# Fitting a Minibinder to a Tetratricopeptide Repeat Protein

How does a small helical protein hold on to a surface that is oily in some places and charged in others? The site on our target, a tetratricopeptide repeat protein from Streptomyces, poses that problem. Its helices display aromatic rings and leucines among glutamates and arginines, with glycines and alanines leaving low ground between them. A binder must match that shape while finding partners, or water, for every charge it approaches.

The target sequence is: MSTGHSPQGSRPEPTVAPQTPAPCTPADDTTAAQQEATKSELLRLYWFIHVRLRQNHSSEGDWERLGRMTGRGEAAIELGRLDAARTEFERLREMAQQWSDHPEYRQAVEGQA

The starting binder, 79 residues long, is: MPFFDSEDDEEIVELKEVLFQMKILDLFRGDAEMYREIYERYVRKARRLLRRLEEYGDEERAEIVDSLERELRRIVRRR

Predicted starting complex, target first:
């Protein structure tokens, strides 16, 4: 009975759990989750186009457009500027339309299989 | 007195754009002579934007700006 003796030795080390810095305003937890989901959609569309440009050995102008729209879109999302983000999404979707018959196009543009 | 600092947000957006352009230009490193000049112009533009954001920037955006500065340092060091 006097047994409180299961002292096991190794204490779990400090977690490597992500101590995510959440620099957003503290009252907007749903906003942070929405931002991450929206950034994931942006990056999915970006990578669809990225692969297409690499396969086609596309011009520097095409790469410049892709980088501009994607960088501006990501920043707009992080700043909570939804109208600016929507504009960049539409520009990326317009760029992606030249591959509208690609099997992955719908998933990249609509975010659903 | 302005209620929003939309000019800071535009400079943050432009800085993020420049960082993306630099990452894409790394795909063309094999043609280094022409792309080095363009790359160096982007580096100068990114540093200019950072300086303005640090001098006139909104304190609420300071963490984003610090993150972008660290990203710039990573990109430049990798080369």
């Amino acid at each position: 009975m006097s047994t409180g003796h299961s002292p096991q030795g190794s204490r779990p080390e400090p977690t490597v759990a992500p101590q995510t810095p959440a620099p957003c305003t503290p009252a907007d937890d749903t906003t942070a989750a929405q931002q991450e989901a929206t950034k994931s959609e942006l990056l999915r569309l970006y990578w669809f186009i990225h692969v297409r440009l690499r396969q086609n050995h596309s011009s520097e102008g095409d790469w410049e457009r892709l980088g501009r729209m994607t960088g501006r879109g990501e920043a707009a999302i992080e700043l909570g500027r939804l109208d600016a983000a929507r504009t960049e999404f539409e520009r990326l979707r317009e760029m992606a339309q030249q591959w509208s018959d690609h099997p992955e196009y719908r998933q990249a543009v609509e975010g659903q299989a | 007195m302005p209620f929003f600092d939309s000019e800071d947000d535009e400079e943050i957006v432009e800085l993020k754009e420049v960082l993306f352009q630099m990452k894409i230009l790394d795909l063309f490193r094999g043609d280094a002579e022409m792309y080095r000049e363009i790359y160096e112009r982007y580096v100068r533009k990114a540093r200019r934007l950072l300086r303005r954001l640090e001098e006139y920037g909104d304190e609420e955006r300071a963490e984003i700006v610090d993150s972008l500065e660290r990203e710039l340092r990573r990109i430049v060091r990798r080369r």

Every structure and binding effect here comes from computation, and only experiments could confirm them. Each mutant is built from and compared with the best design so far, which we call the parent sequence. Edits always refer to the binder.

## 1. I64V

Does I64V disrupt the binder's association with the target?

Prediction: Yes, association is disrupted. In the parent sequence, Ile64 on the binder's third helix rests against target Leu79. Valine is similarly branched but one carbon smaller, so it may fall short of that leucine. The mutant has no reliable bound structure in which to check this idea, and we retain isoleucine.

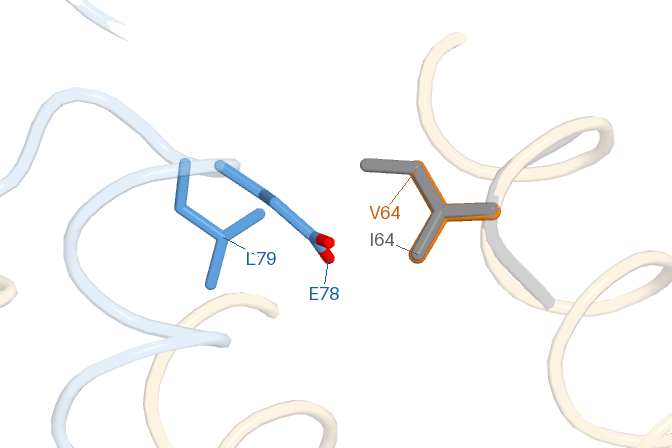
I64V near target Glu78 and Leu79, with the mutant laid onto the parent's pose and, as in all close-ups, the old side chain gray, the new one orange and target residues blue. Throughout, dashed lines are the polar contacts of just the one model drawn; the text counts only contacts that most of the models share.

## 2. E17D + L27I

If E17D + L27I were made, would binding to the target suffer?

Prediction: Yes, binding would suffer. Both positions lie on the binder's first helix, where Glu17 packs against target Arg68 and forms a salt bridge with Arg72, while Leu27 touches target His50. Aspartate shortens the reach of the charge, and isoleucine moves a branch next to the backbone. Either could spoil the fit, but the modelled placement is too uncertain to say, and neither edit is kept.

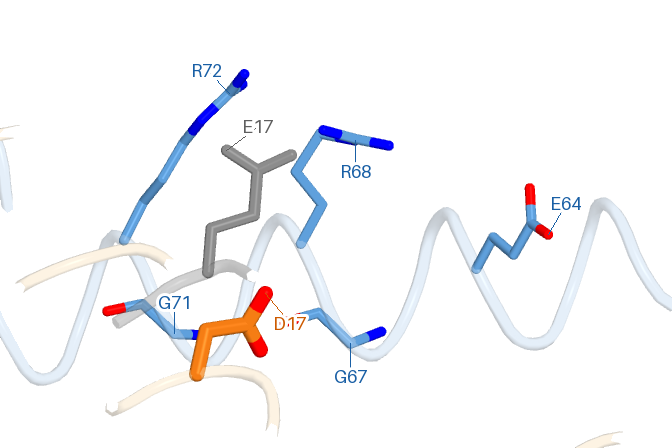
E17D with target Glu64, Arg68 and Arg72.

## 3. R61W

Does the binder bind the target better with R61W?

Prediction: No, worse. Arg61, on the binder's third helix, leans on target Leu79 but also sits near the like charge of target Arg81. Tryptophan removes that repulsion, yet the mutant finds no convincing pose. Perhaps a rigid ring cannot settle where a flexible chain does. Arginine stays.

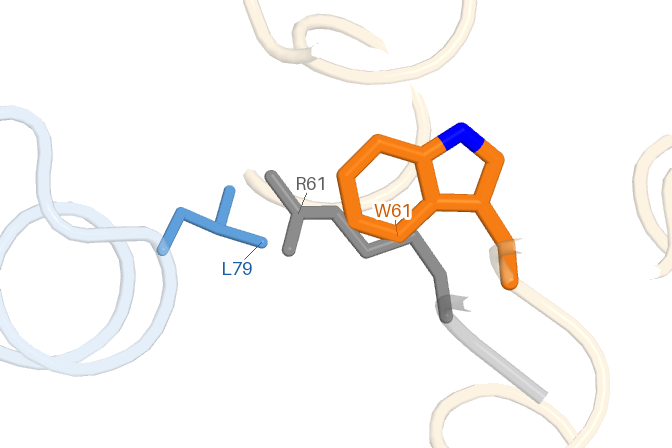
R61W beside target Leu79.

## 4. D9Y + Q21F

Would D9Y + Q21F hurt how this binder sticks to the target?

Prediction: Yes, it is expected to hurt. On the binder's first helix, Asp9 touches target Leu79 and pairs with Arg81. Gln21 lies against target Glu64 and Gly67, donating a hydrogen bond to the Glu64 backbone. Two aromatic rings may be too bulky for these spots, although without a trustworthy pose we cannot single out either. The parent sequence stands.

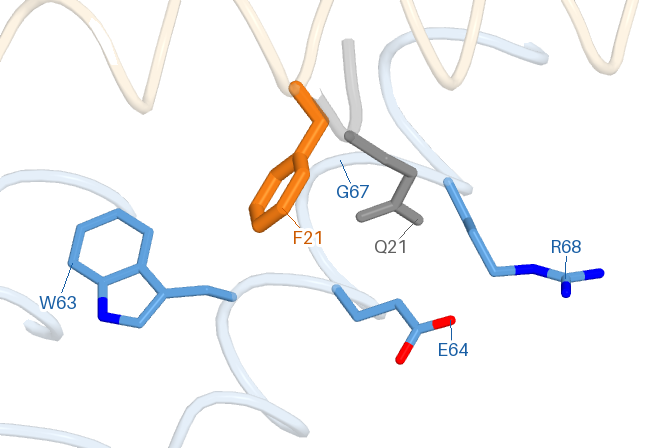
Q21F among target Trp63, Glu64, Gly67 and Arg68.

## 5. V13P

Would you keep the V13P mutant or drop it?

Prediction: Drop it; computed binding suffers. The binder's Val13 fits against target Arg72 and Ala75. Proline lacks the backbone NH that a helix needs for hydrogen bonding, so it probably distorts the first helix, which carries most of the interface. No dependable complex emerges.

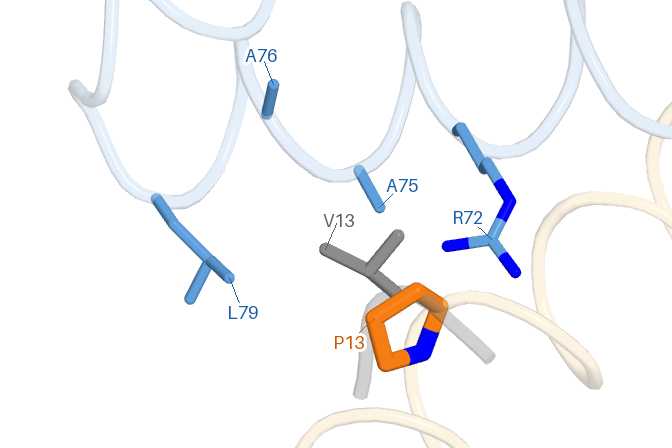
V13P facing target Arg72, Ala75, Ala76 and Leu79.

## 6. I12W + I64N

Is I12W + I64N something we would regret ordering, as far as binding goes?

Prediction: Probably; modelled binding gets worse. The binder's Ile12 and Ile64 approach target Leu79 from the first and third helices. Tryptophan could crowd this junction, while asparagine brings a polar amide to an oily contact. The mutant cannot be placed with confidence and the effects cannot be separated, so both isoleucines remain.

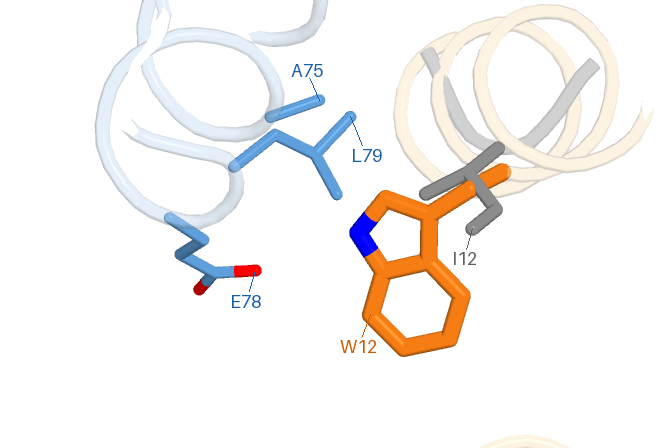
I12W near target Ala75, Glu78 and Leu79.

## 7. F28L

Does F28L disrupt association with the target?

Prediction: No, association is promoted. Position 28, at the end of the binder's first helix, packs against target Trp63 as either phenylalanine or leucine. The smaller side chain may nestle more comfortably against the tryptophan ring, though the contacts alone do not establish why it is favored. Elsewhere, binder Arg61 is no longer close to target Arg81, which could ease repulsion. F28L enters the parent sequence.

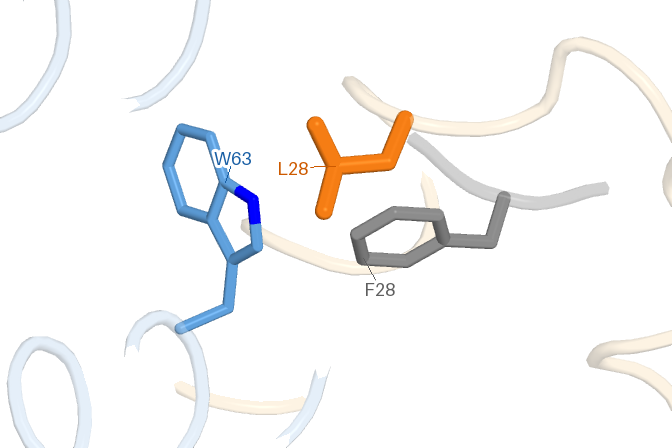
F28L against target Trp63.

## 8. F20W + M34K

If F20W + M34K were made, would binding suffer?

Prediction: No, binding would actually improve, by a wide margin. Phe20, midway along the binder's first helix, touches target Tyr46, Thr70 and Gly71. Tryptophan preserves those contacts, extends to Leu43, Gly67 and Glu74, and forms a hydrogen bond with Glu74. Glycines have no side chains, so they leave room for a broad ring, and tryptophan's ring NH offers a donor that phenylalanine lacks.

Position 34, on the binder's second helix, has no lasting target contact before or after. That suggests tryptophan is the main contributor, but this mutant does not isolate it. The gain comes despite binder Glu71 now sitting near the like charge of target Glu74. Both edits are carried forward.

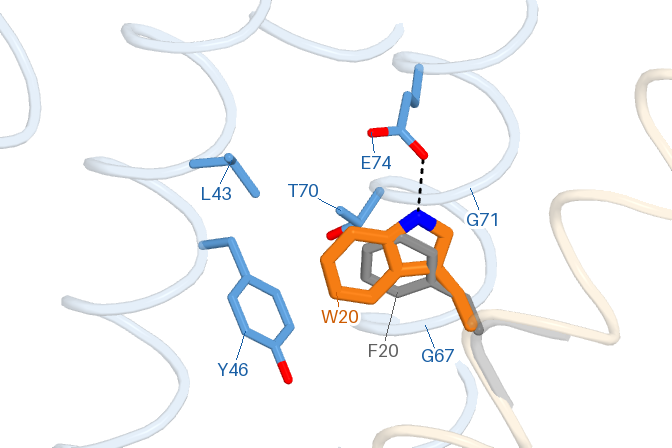
F20W surrounded by target Leu43, Tyr46, Gly67, Thr70, Gly71 and Glu74.

## 9. D9N + K16R

Does the binder bind better with D9N + K16R?

Prediction: No, about the same. In the current parent sequence, binder Asp9 simply touches target Leu79, as asparagine also does. Further along the first helix, arginine reproduces what Lys16 does, lying across target Gly71, Glu74 and Ala75 and forming salt bridges with Glu74 and Glu78. Either long, positive side chain appears to suit this acidic patch. Binder Trp20 loses its packing against target Glu74, while binder Glu71 is no longer near that same charge. Neither edit is adopted.

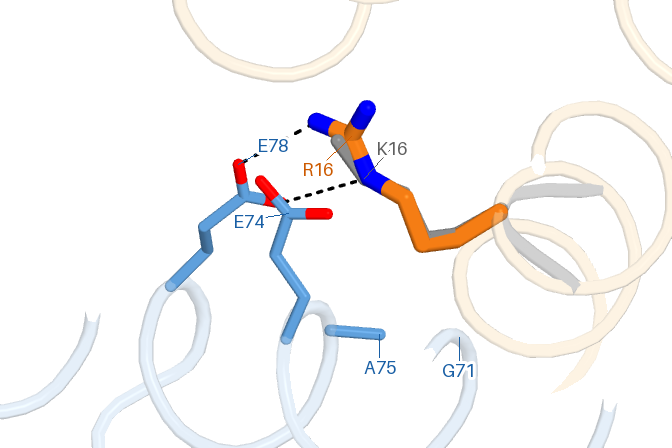
K16R with target Gly71, Glu74, Ala75 and Glu78.

## 10. I64L

Would I64L hurt how the binder sticks?

Prediction: No, likely no real effect. Binder Ile64 now only grazes target Glu78 and Leu79, whereas leucine settles against both. The closer contact brings no clear computed benefit, so isoleucine stays. Together with the valine mutant, this suggests that adequate hydrophobic size matters more here than the position of the branch.

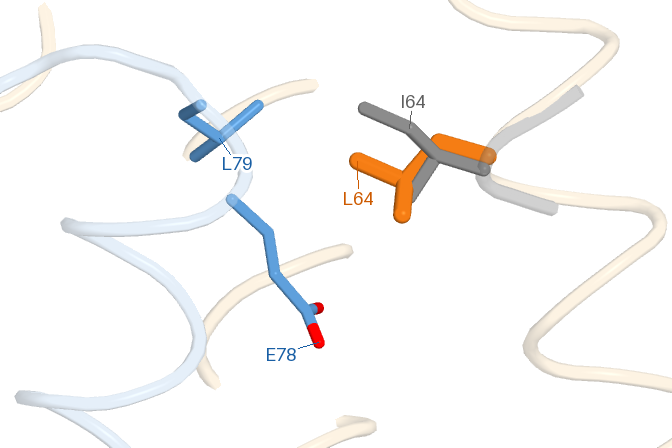
I64L beside target Glu78 and Leu79.

## 11. F3L + I64L

Would you keep F3L + I64L or drop it?

Prediction: Either way; modelled binding hardly shifts. Phe3, in the binder's N-terminal loop, just brushes target Arg81, and leucine loses that touch. Leu64 again meets target Glu78 and Leu79. Since I64L alone is also neutral, the Phe3 ring seems to contribute little. We continue with the same parent sequence.

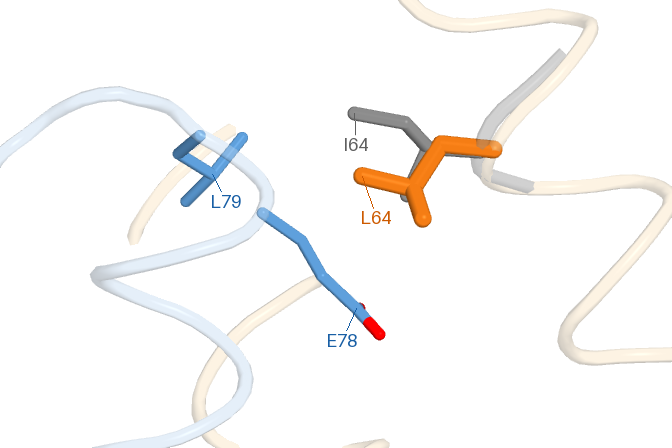
I64L near target Glu78 and Leu79, with the old binder laid onto the new pose.

## 12. W20S

Would we regret ordering W20S?

Prediction: Probably; computed binding gets worse. Serine touches target Gly67 and makes a hydrogen bond to its backbone, but gives up the binder's Trp20 contacts with target Leu43, Tyr46, Thr70, Gly71 and Glu74. Even with binder Glu71 no longer close to target Glu74, a small polar group apparently cannot replace the broad ring. This single edit supports a direct role for Trp20, which we retain.

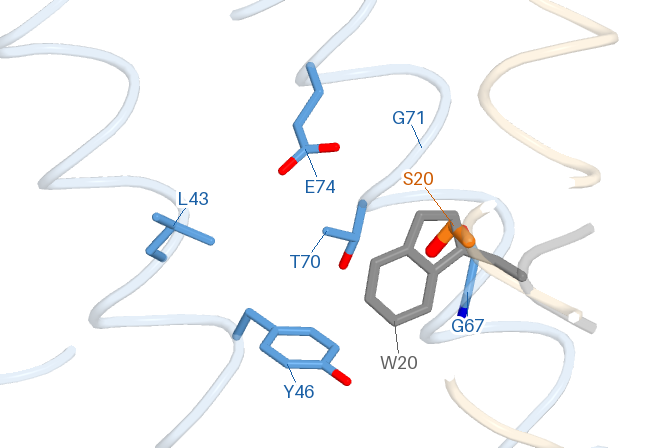
W20S within the site formed by target Leu43, Tyr46, Gly67, Thr70, Gly71 and Glu74.

## 13. E17R + L28F

Does E17R + L28F disrupt association?

Prediction: Yes, association is severely disrupted. Binder Glu17 lies against target Arg68 and pairs with Arg72, so arginine here would turn attraction into repulsion. Binder Leu28, currently touching target Arg54 and Trp63, reverts to the phenylalanine that fared less well earlier. Both edits plausibly contribute, though no credible pose is available to show how. Both are discarded.

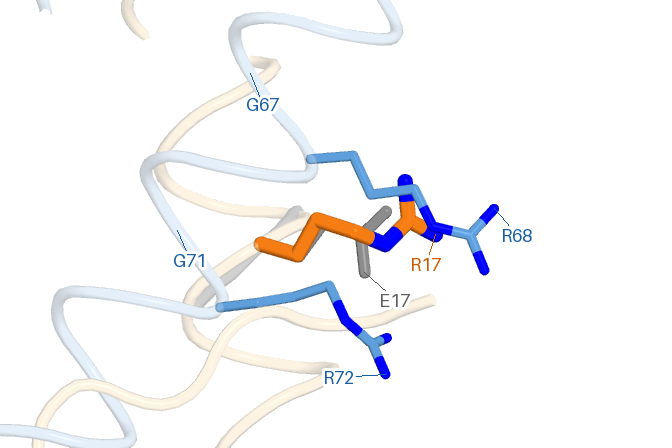
E17R near target Arg68 and Arg72, with the mutant laid onto the parent's pose.

## 14. F4Y + E11D

If F4Y + E11D were made, would binding suffer?

Prediction: No, binding would improve. Phe4, in the binder's N-terminal loop, touches target Ala76, Leu79, Arg81 and Ala84, while tyrosine keeps only Arg81. Its neighbors, however, gain contacts: binder Pro2 meets target Ala84 and Thr87, and the backbone of binder Phe3 forms a hydrogen bond with target Arg81.

Perhaps the added hydroxyl favors a different loop arrangement that fits better overall. Position 11, on the binder's first helix, has no persistent target contact in either form, but an indirect effect is possible, so the credit belongs to the pair. Both join the parent sequence.

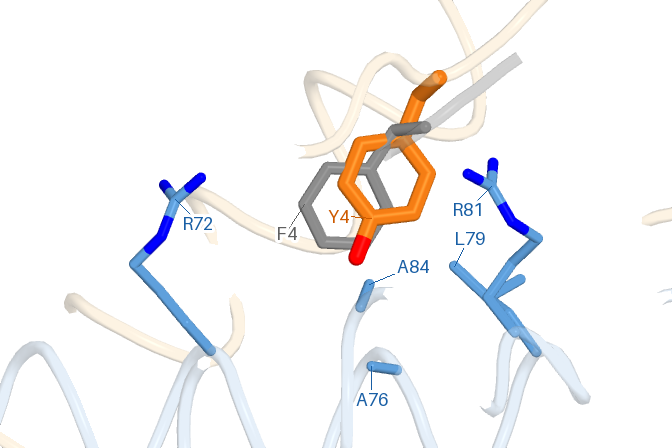
F4Y with target Ala76, Leu79, Arg81 and Ala84.

## 15. E54R

Does the binder bind better with E54R?

Prediction: No, about the same. Position 54 on the binder's second helix makes no sustained contact with the target as glutamate or arginine. Reversing a charge probably matters little when it has no partner across the interface. The edit is left behind.

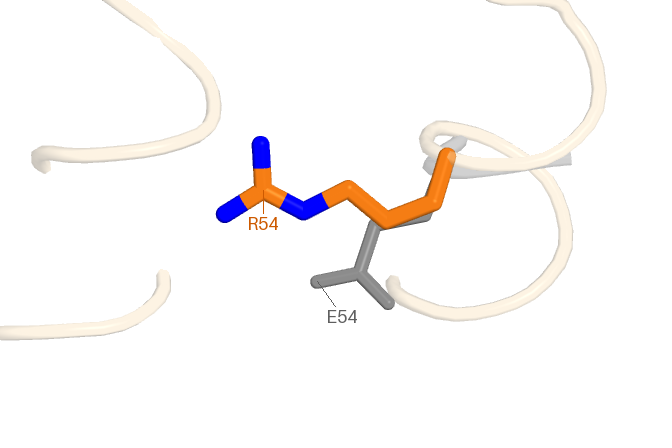
E54R, with no target residue close enough to be drawn.

## 16. E7R + Q21I

Would E7R + Q21I hurt how the binder sticks?

Prediction: No, likely no real effect. Binder position 7, early in the first helix, stays clear of the target. Ile21 covers target Glu64 and Gly67 as glutamine does, but cannot make its hydrogen bond. Meanwhile, binder Tyr35 and Ile38 reach target Glu60, binder Tyr42 forms a hydrogen bond with target Glu64, and binder Leu27 leaves target Trp47 and His50. These gains and losses may cancel, and the parent sequence is unchanged.

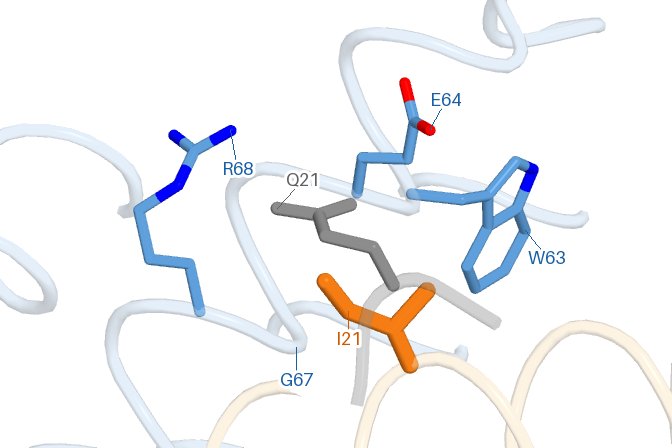
Q21I near target Trp63, Glu64, Gly67 and Arg68.

## 17. D9E + D31Y

Would you keep D9E + D31Y or drop it?

Prediction: Drop it; modelled binding suffers badly. Binder Glu9 maintains the contact with target Leu79 and adds a salt bridge to Arg81. However, binder Pro2 leaves target Ala84 and Thr87, and binder Phe3 loses its backbone hydrogen bond to Arg81, touching target Asp83 and Ala84 instead. Binder Tyr35 also reaches target Glu60.

Glu9 might compete with the loop for Arg81. Alternatively, Tyr31 might disturb the turn after the binder's first helix, although position 31 never steadily touches the target. The contacts do not settle the cause of so large a loss.

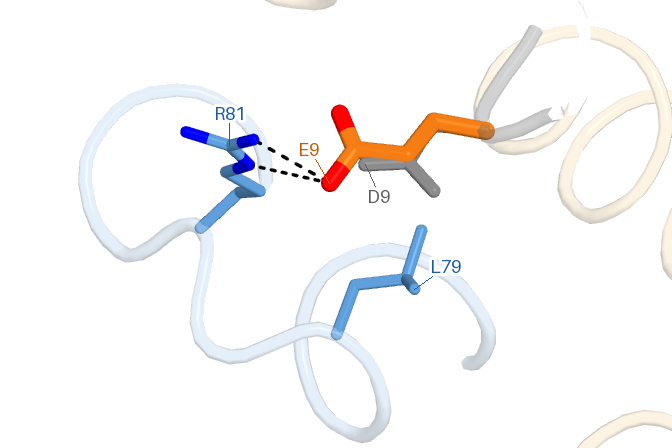
D9E with target Leu79 and Arg81.

## What this target wants from a binder

The best design overall is mutant 14, which carries F4Y, E11D, F20W, F28L and M34K. It has a confidently modelled interface and is predicted to bind far better than the starting design.

Its sequence is: MPFYDSEDDEDIVELKEVLWQMKILDLLRGDAEKYREIYERYVRKARRLLRRLEEYGDEERAEIVDSLERELRRIVRRR

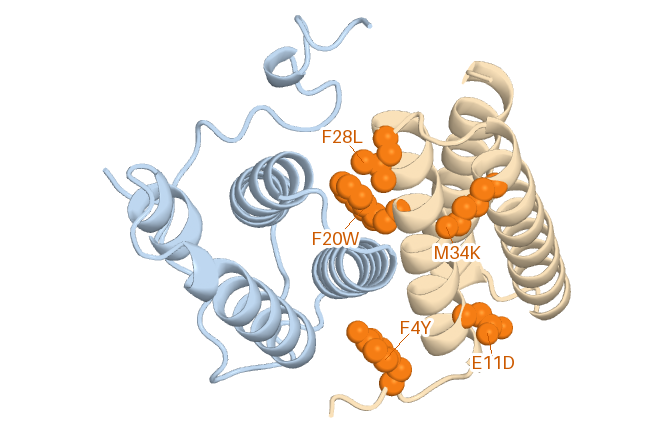
The whole final complex, with the target pale blue, the binder pale orange and side chains that differ from the start shown as orange spheres.

The predictions favor a binder whose first helix lies intact along the site. At its center, Trp20 spreads from target Leu43 and Tyr46 across Gly71 and donates a hydrogen bond to Glu74. Nearby, binder position 16 suits a long, positive side chain facing target Glu74 and Glu78, while position 17 suits glutamate facing target Arg72.

Moderately sized hydrophobic residues appear to serve on either side: binder Ile24, Leu27 and Leu28 by the target's aromatic patch, Val13 over target Ala75, and Ile12 with isoleucine or leucine at 64 around target Leu79. The favored N-terminal loop places binder Pro2 against target Ala84 and Thr87, and Tyr4 against target Arg81.

The predictions argue against proline at binder position 13, serine at 20, phenylalanine at 28, tryptophan at 61 and valine at 64. They also caution against shortening or reversing the charge at 17 and adding large rings at 9, 12 or 21, although those edits appear only in pairs. Finally, they favor judging the interface as a whole, since a new salt bridge or a closer contact need not improve computed binding.